The target was a DUF370 domain-containing protein from Eubacteriales: MILHIGAREMVFLKDIVAIIRYEGLSQSKDGKSYLGELKAQNHLVDISGGRPSSLVVLKDGRCYLSAISAPTLLHRYEEGGLLDGDEQL

The starting binder was a nanobody: QVQLVESGGGLVQAGGSLRLSCAASGITFSIDEMAWYRQDPGKQRALVARIYTDGNANYDDSVKGRFTISRDNAKNTVHLQMNSLKPEDTAVYYCNAFIARTLEEYWGQGTQVTVSS

Modelled complex:
């Protein structure tokens, strides 16, 4: 099962740890520190085109800044996402 | 058969406005990303604006505040409202659709936009 997170990127649902609203995160002292640490570690990938709406956190420590809203991504996650690619493995 | 058809291009004076439209037909799955690209002679196509199903959008820096992308999910249409046009906006504009379920990408034929002084 996969989730489309924007800019043609897909991730496996099983790899997702959290989906977080960017606005709340970017406006808090702790959230800004967390984002700064991710960037310093090269774990933050911006696929939002500079207008993030959500942060998608993966098990391996990678995080994506997505332009898709956290409510939309969470709704899709809770519905089970998409099947793995069009090839069906 | 999937087709994307652009309309609304043309010749306009600098400072003017145009509205590009694109209708997708033959679609069997939801279109996750709809976008407008531009192409200058001898160059690769470049993203102008992209919009997701929730209405959130990305813009190239050169068009922010002047262009607005919008979509109608029920009709599978995307629009680009181009305001405060400049001669450097002159290009062929292409509609693009991406379907995440199938990893398929479709392009329109392109529509010419020409902005004169």
């Amino acid at each position: 099962m996969i989730l489309h997170i924007g800019a043609r990127e897909m991730v496996f649902l099983k790899d997702i740890v959290a989906i977080i609203r960017y606005e709340g995160l970017s406006q808090s002292k702790d959230g800004k520190s967390y984002l700064g640490e991710l960037k310093a570690q090269n774990h933050l990938v911006d696929i939002s085109g500079g207008r993030p709406s959500s942060l998608v956190v993966l098990k391996d420590g990678r995080c994506y800044l997505s332009a898709i809203s956290a409510p939309t991504l969470l709704h899709r996650y809770e519905e089970g996402g998409l099947l793995d690619g069009d090839e069906q493995l | 058969q999937v087709q994307l058809v652009e309309s609304g291009g043309g010749l306009v004076q600098a400072g003017g406005s145009l509205r590009l439209s694109c209708a997708a037909s033959g679609i069997t799955f939801s279109i996750d990303e709809m976008a407008w690209y531009r192409q200058d002679p001898g160059k690769q196509r470049a993203l102008v604006a992209r919009i997701y199903t929730d209405g959130n959008a990305n813009y190239d820096d050169s068009v922010k505040g002047r262009f607005t992308i919008s979509r109608d999910n029920a009709k599978n249409t995307v629009h680009l409202q181009m305001n405060s046009l400049k001669p450097e906006d002159t290009a062929v504009y292409y509609c693009n659709a991406f379907i995440a379920r199938t990893l398929e990408e479709y392009w329109g034929q392109g529509t010419q936009v020409t902005v004169s002084s």

The site combined strand residues of the target (H4, G6, M10, S53), loops (A7 and R8, I47 to R51, A67 to S69, L82) and helical T72 and R76. Residues are numbered sequentially along each chain, with no antibody scheme. Every structure and outcome here was computed, and none was measured.

At the start, the binder's CDR1 met target H4, A7 and R8, chiefly through E33. CDR2 laid Y52 against target H4, G6, A67 and I68, with hydrogen bonds from T53, D54, N56 and N58 alongside. CDR3 gathered N96, F98 and E105 around target R8 and also covered M10. Each mutant was made from the best design so far, called the parent sequence, and all edits refer to the binder.

The first mutant, E33N with N56Y and N58S, was set against the parent sequence, and its predicted binding was inferior. E33 had hydrogen-bonded to target H4 and the backbone of A7 and R8, while N56 and N58 had bonded to target S53 and the backbone of A67 and S48. Such bonds depend on reach, and every edit altered it. No reliable pose emerged, so the new contacts were unknown.

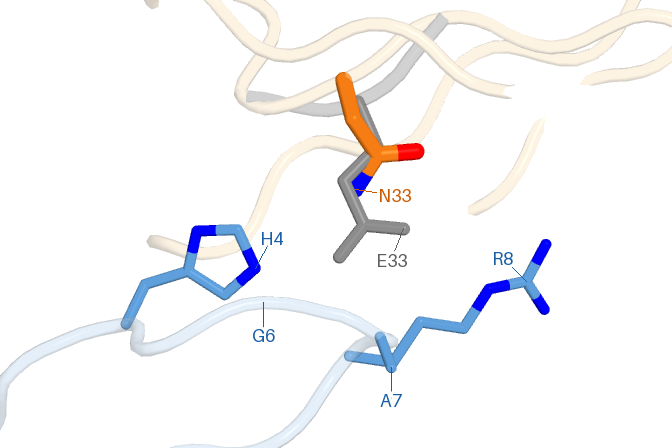
E33N laid onto the parent pose near target H4, A7 and R8, with the old side chain gray, the new one orange and target residues blue. Each close-up shows one of several predicted models, with close polar atoms joined by dashes; the discussion ignores those that don't recur across predictions.

Relative to the parent sequence, Y52V with F98Y made a poorer predicted binder. The Y52 ring had rested on target H4, G6, A67 and I68, and F98 on R8 and M10. Valine probably could not span the first patch, while tyrosine brought a hydroxyl to the second. The complex could not be modelled with confidence, and either edit might have been responsible.

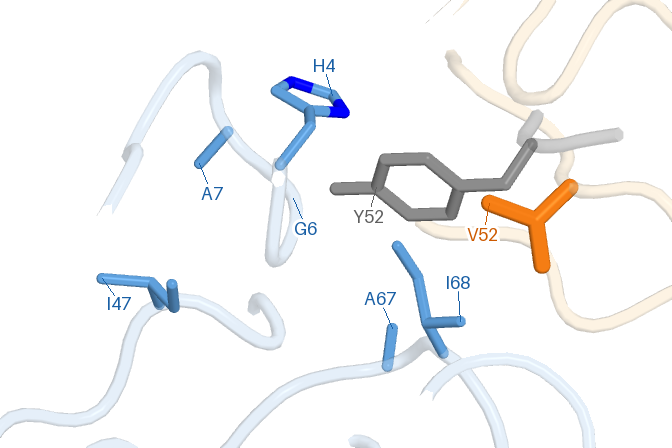
Y52V with target H4, G6, A7, A67 and I68.

With Y52F and T53S in place, predicted binding was weaker than for the parent sequence. Both edits were small. Phenylalanine kept the ring but lacked the hydroxyl, the likely source of Y52's hydrogen bond to the target A7 backbone. Serine kept a hydroxyl for target R76 but lacked threonine's methyl. The pose was uncertain, and the two effects could not be separated.

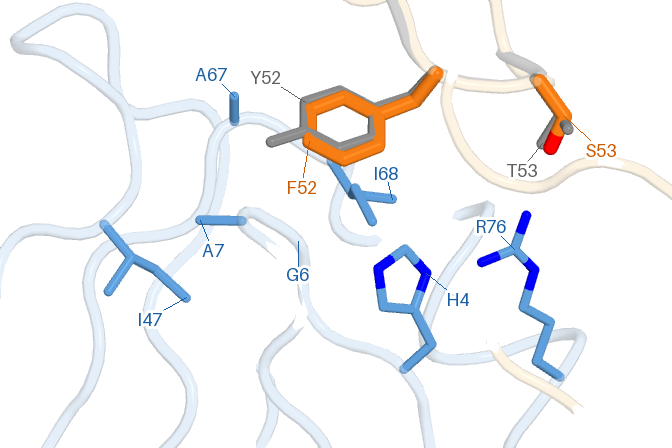
Y52F and T53S laid onto the parent pose near target H4, A7, I68 and R76.

What Y52R, D54N and R101A produced was weaker predicted binding. Arginine put a flexible, charged chain where the flat Y52 ring had been. D54, hydrogen-bonded to the side chain and backbone of target S69, lost its charge, while R101 had only grazed target L82. With no dependable pose, the CDR2 edits were the likelier causes simply because they disturbed more.

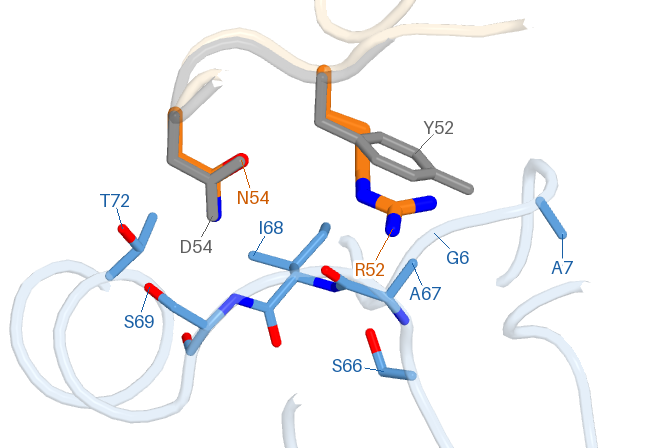
Y52R and D54N laid onto the parent pose near target A7, I68, S69 and T72.

Introducing F98I alone lowered the predicted affinity. F98 had lain against target R8 and M10, and an aromatic face suits both arginine and methionine. Isoleucine was still hydrophobic, yet gave no trustworthy pose, suggesting that this position needed a broad, flat side chain.

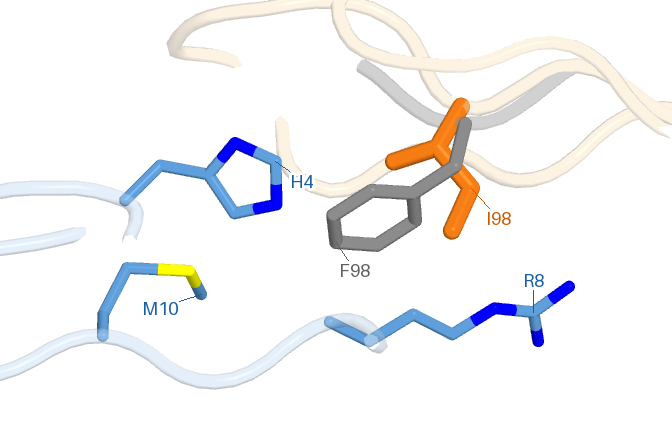
F98I laid onto the parent pose near target H4, R8 and M10.

The combination of Y52M, D54I and N58L was a loss for predicted binding. These side chains had bonded to the target backbone at A7, S69 and S48, respectively, and their nonpolar replacements could not do the same. Covering backbone polar groups without a partner is costly, which may explain why no convincing complex formed.

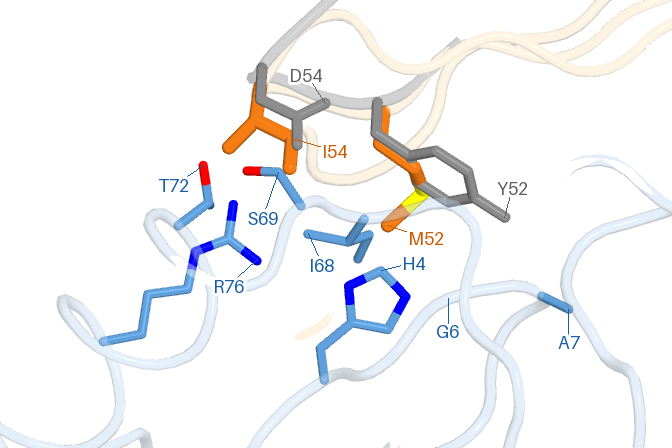
Y52M and D54I laid onto the parent pose near target H4, A7, I68 and S69.

The mutant carrying F98W and E105D was compared with the parent sequence, and its predicted binding was far superior. W98 kept the contacts with target R8 and M10 and extended to H4. The shorter D105 retained the salt bridge to R8 but no longer packed against it. Elsewhere, binder R50 settled against target A7, and D54 left target T72. The larger ring was a plausible source of the gain, though the edits were not tested apart. Both entered the parent sequence.

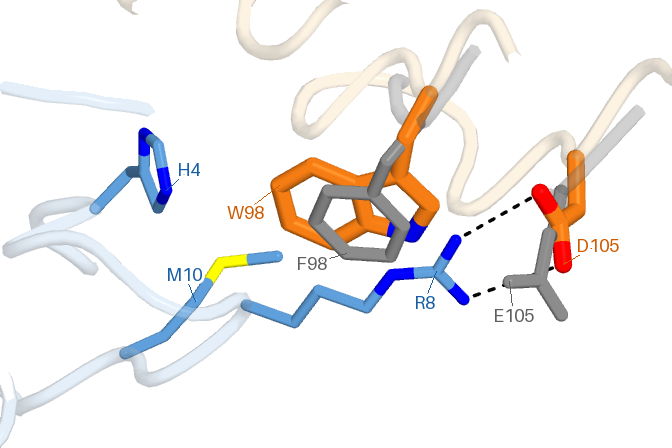
F98W and E105D with target H4, R8 and M10.

Relative to this new parent sequence, D54Y with A100L made a much poorer predicted binder. D54 had bonded to target S69 beside I68, and the small A100 had sat against target H4 and M10. Both replacements were considerably larger, so crowding was a reasonable guess, but there was no reliable pose in which to check it.

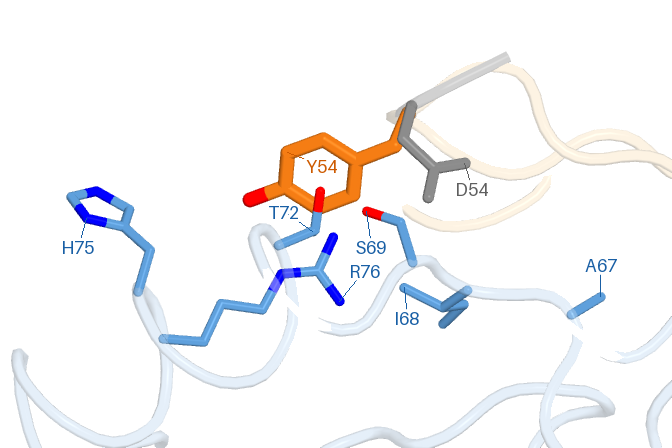
D54Y laid onto the parent pose near target I68, S69, T72 and R76.

With N58S and W98L in place, predicted binding was far weaker. Serine may have fallen short of the target S48 backbone, and leucine offered much less surface than tryptophan to target H4, R8 and M10. The pose was unresolved, though the result echoed the earlier loss with isoleucine at 98.

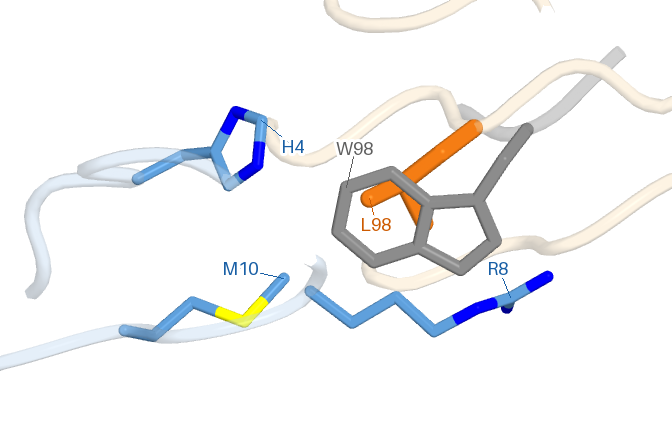
W98L with target H4, R8 and M10.

N56T, W98F and L103Y together produced much weaker predicted binding. Threonine replaced the amide that had bonded to target S53 and the A67 backbone, position 98 returned to the smaller ring, and a bulkier residue replaced the leucine against target M10. No pose was credible, and the loss could not be assigned to one edit.

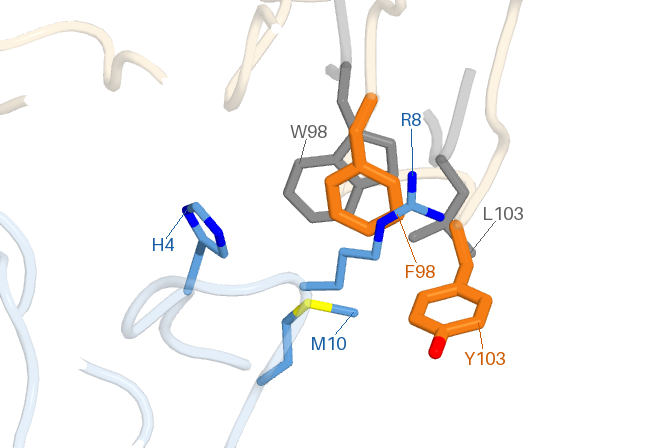
W98F and L103Y with target H4, R8 and M10.

Introducing Y59M and D105N sharply lowered the predicted affinity. Y59 had only brushed target R51, whereas D105 had formed a salt bridge with target R8. Asparagine has nearly the shape of aspartate without its charge, making the missing salt bridge the natural suspect. That remained an inference, since two positions changed and the placement was uncertain.

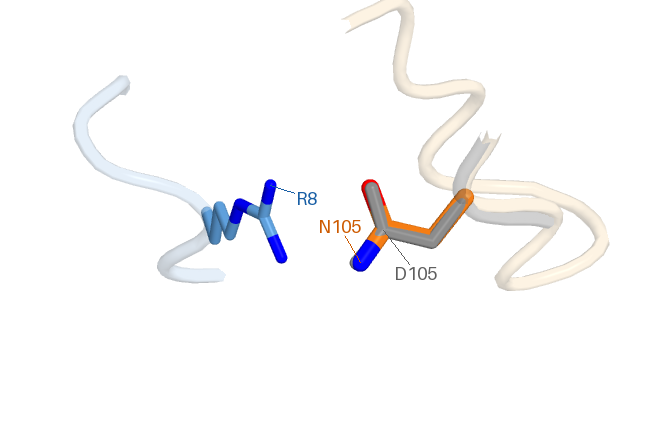
D105N laid onto the parent pose near target R8.

The set of E33Y, T53I and Y59H counted as a loss for predicted binding. Here the nanobody adopted a different pose. Y33 lay against target G36 and A40, abandoning the glutamate's hydrogen bonds at H4, A7 and R8. I53 had no hydroxyl for target R76, and neither it nor H59 made a lasting contact. Removing those polar anchors probably undermined the original arrangement.

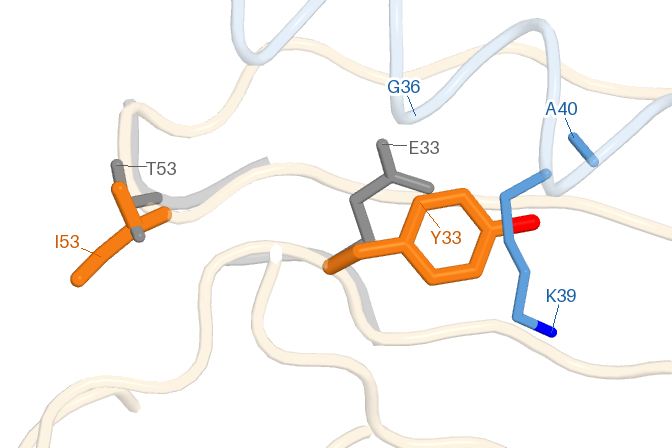
E33Y and T53I, with the old binder laid onto the new pose, near target G36, K39 and A40.

When the D54H mutant was set against the parent sequence, its predicted binding was far inferior, and no firm pose was found. This edit isolated position 54. Aspartate had bonded to both the side chain and backbone of target S69. Histidine can form hydrogen bonds too, but its bulkier, mostly neutral ring apparently could not stand in for a compact carboxylate.

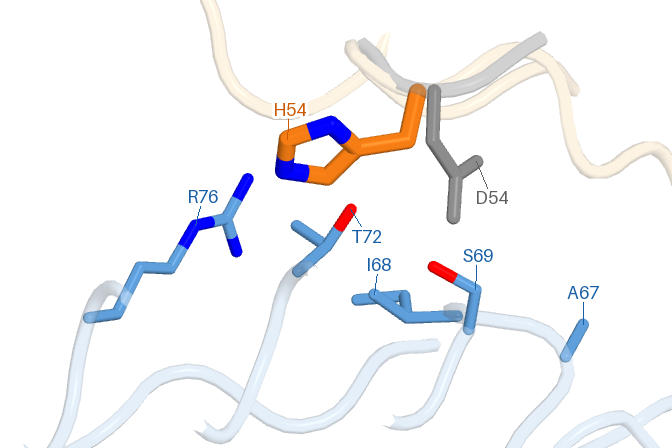
D54H laid onto the parent pose near target I68, S69 and T72.

Relative to the parent sequence, D54S, W98F and D105P made a far poorer predicted binder. The edits removed the carboxylate at target S69, shrank the ring against target H4, R8 and M10, and eliminated the acid paired with R8. Proline could also have distorted CDR3. Any of these might account for the lack of a dependable complex.

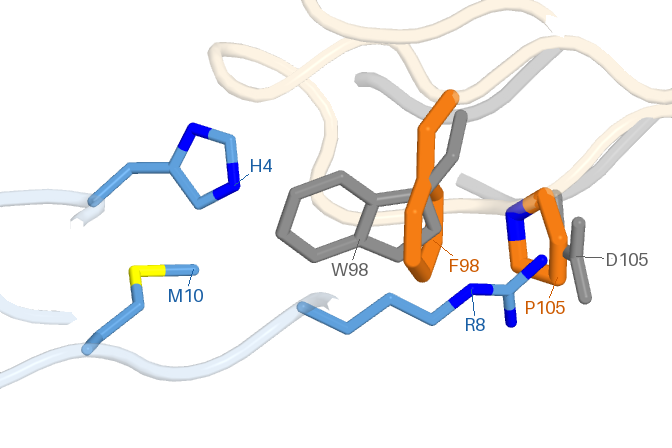
W98F and D105P laid onto the parent pose near target H4, R8 and M10.

With W98Y alone in place, predicted binding was much weaker. Tyrosine was still aromatic, yet the binder could no longer be placed reliably. This clean comparison suggested that the size and shape of tryptophan's fused rings mattered for covering target H4, R8 and M10.

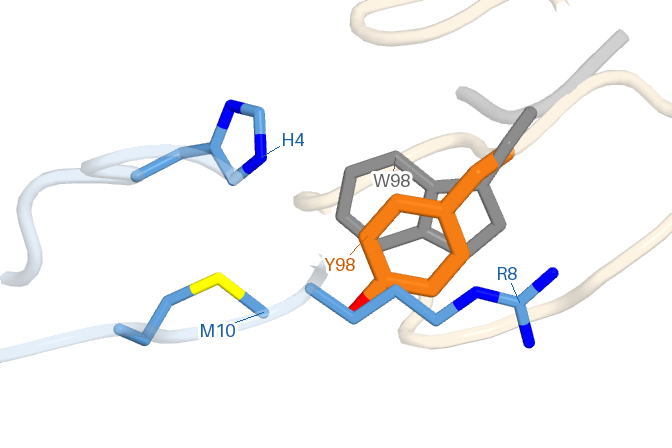
W98Y with target H4, R8 and M10.

What T53S, N56Y and W98F produced was far weaker predicted binding. They altered the binder's partner for target R76, put a large ring in place of the amide bonded to target S53 and A67, and gave up the tryptophan. Each edit had appeared in an earlier losing combination, and without a convincing pose their shares again stayed unknown.

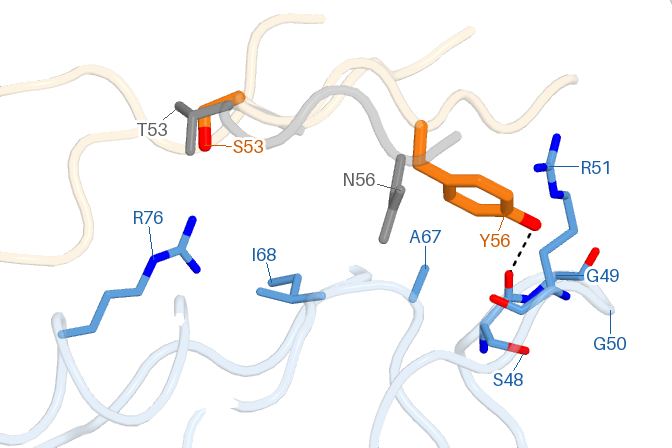
N56Y and T53S with target S48, R51, A67 and R76.

Introducing Y59D, L103M and D105E greatly raised the predicted affinity. D59, like the tyrosine, only skimmed target R51, although its charge complemented that arginine. M103 lay against target M10 as leucine had. E105 kept the salt bridge to target R8 and packed against it again. Binder D54 regained target T72, and binder R50 no longer sat close to the like charge of R8.

Better electrostatics and packing were plausible explanations, but no single edit could be credited. The return to glutamate did hint that W98 had driven the earlier gain. This mutant became the parent sequence.

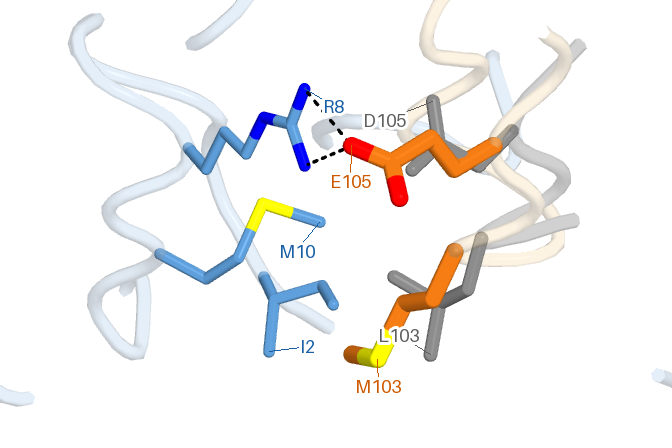
L103M and D105E with target I2, R8 and M10.

D59L was a loss for predicted binding. Leucine gave up the faint contact with target R51, and binder D54 and N58 lost their packing against target T72 and G49. So slight a contact hardly explained the result by itself. Longer-range attraction between aspartate and R51 may have helped to seat CDR2.

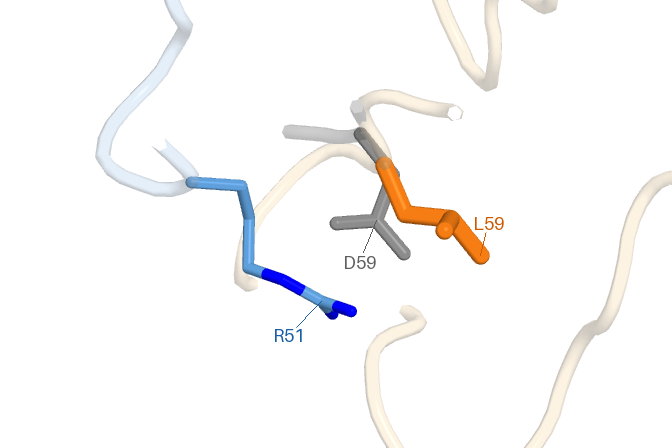
D59L with target R51.

The S30R mutant was set against the parent sequence, and its predicted binding was superior. S30, in CDR1, had made no persistent contact. R30 packed against target R76 despite their like charges, and binder D32 gained a salt bridge to R76, while D54 again left target T72. Arginines can stack when a nearby acid offsets their repulsion, and D32 may have played that part. The edit was kept.

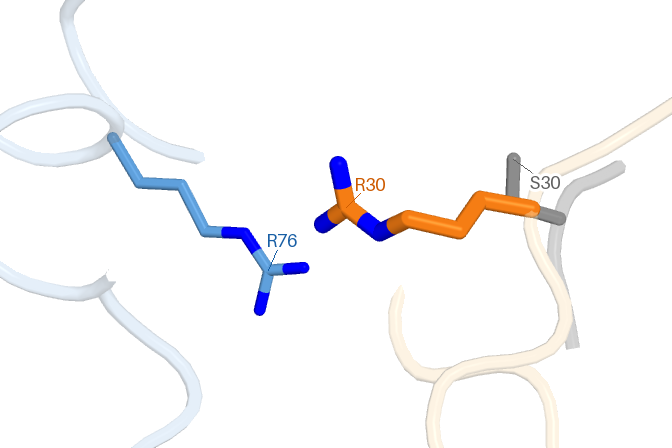
S30R with target R76.

That mutant was the best design overall, with a confidently modelled interface and far better predicted binding than the start. It carried S30R, Y59D, F98W and L103M, with position 105 back at glutamate.

Its sequence was: QVQLVESGGGLVQAGGSLRLSCAASGITFRIDEMAWYRQDPGKQRALVARIYTDGNANDDDSVKGRFTISRDNAKNTVHLQMNSLKPEDTAVYYCNAWIARTMEEYWGQGTQVTVSS

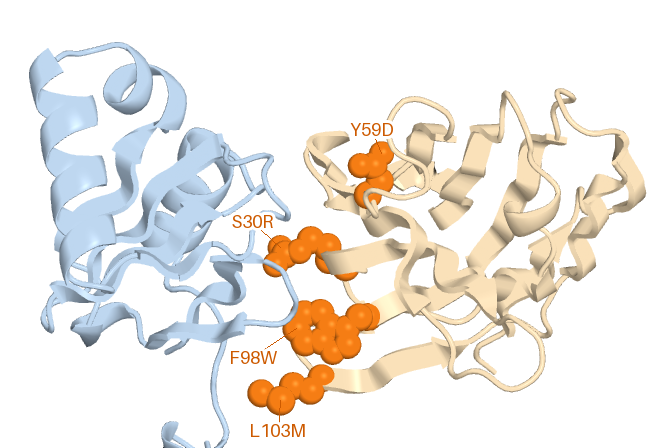
The final complex, with the target pale blue, the binder pale orange and side chains that differ from the start as orange spheres.

For this target, the predictions favored a binder built around H4, A7 and R8. Tryptophan at binder position 98 covered target H4 and R8, with an acid at 105 forming the salt bridge to R8. The best design also retained hydrogen bonds from E33 and N96, and a small A100 against target H4 and M10. In CDR2, the predictions favored Y52 for both packing and a backbone hydrogen bond, D54 for target S69, T53 for target R76, and N56 and N58 for the target backbone at A67 and S48. At the edges, they favored aspartate over leucine at 59, near target R51, and arginine at 30, joining D32 at target R76.

The changes to avoid, on these predictions, were smaller or aliphatic side chains at 98, loss of the acid at 54 or 105, and bulky or nonpolar replacements for the residues that bonded to the target backbone. Single edits supported the preferences at 30, 54, 59 and 98, while the rest depended on combined edits or modelled contacts and were less certain.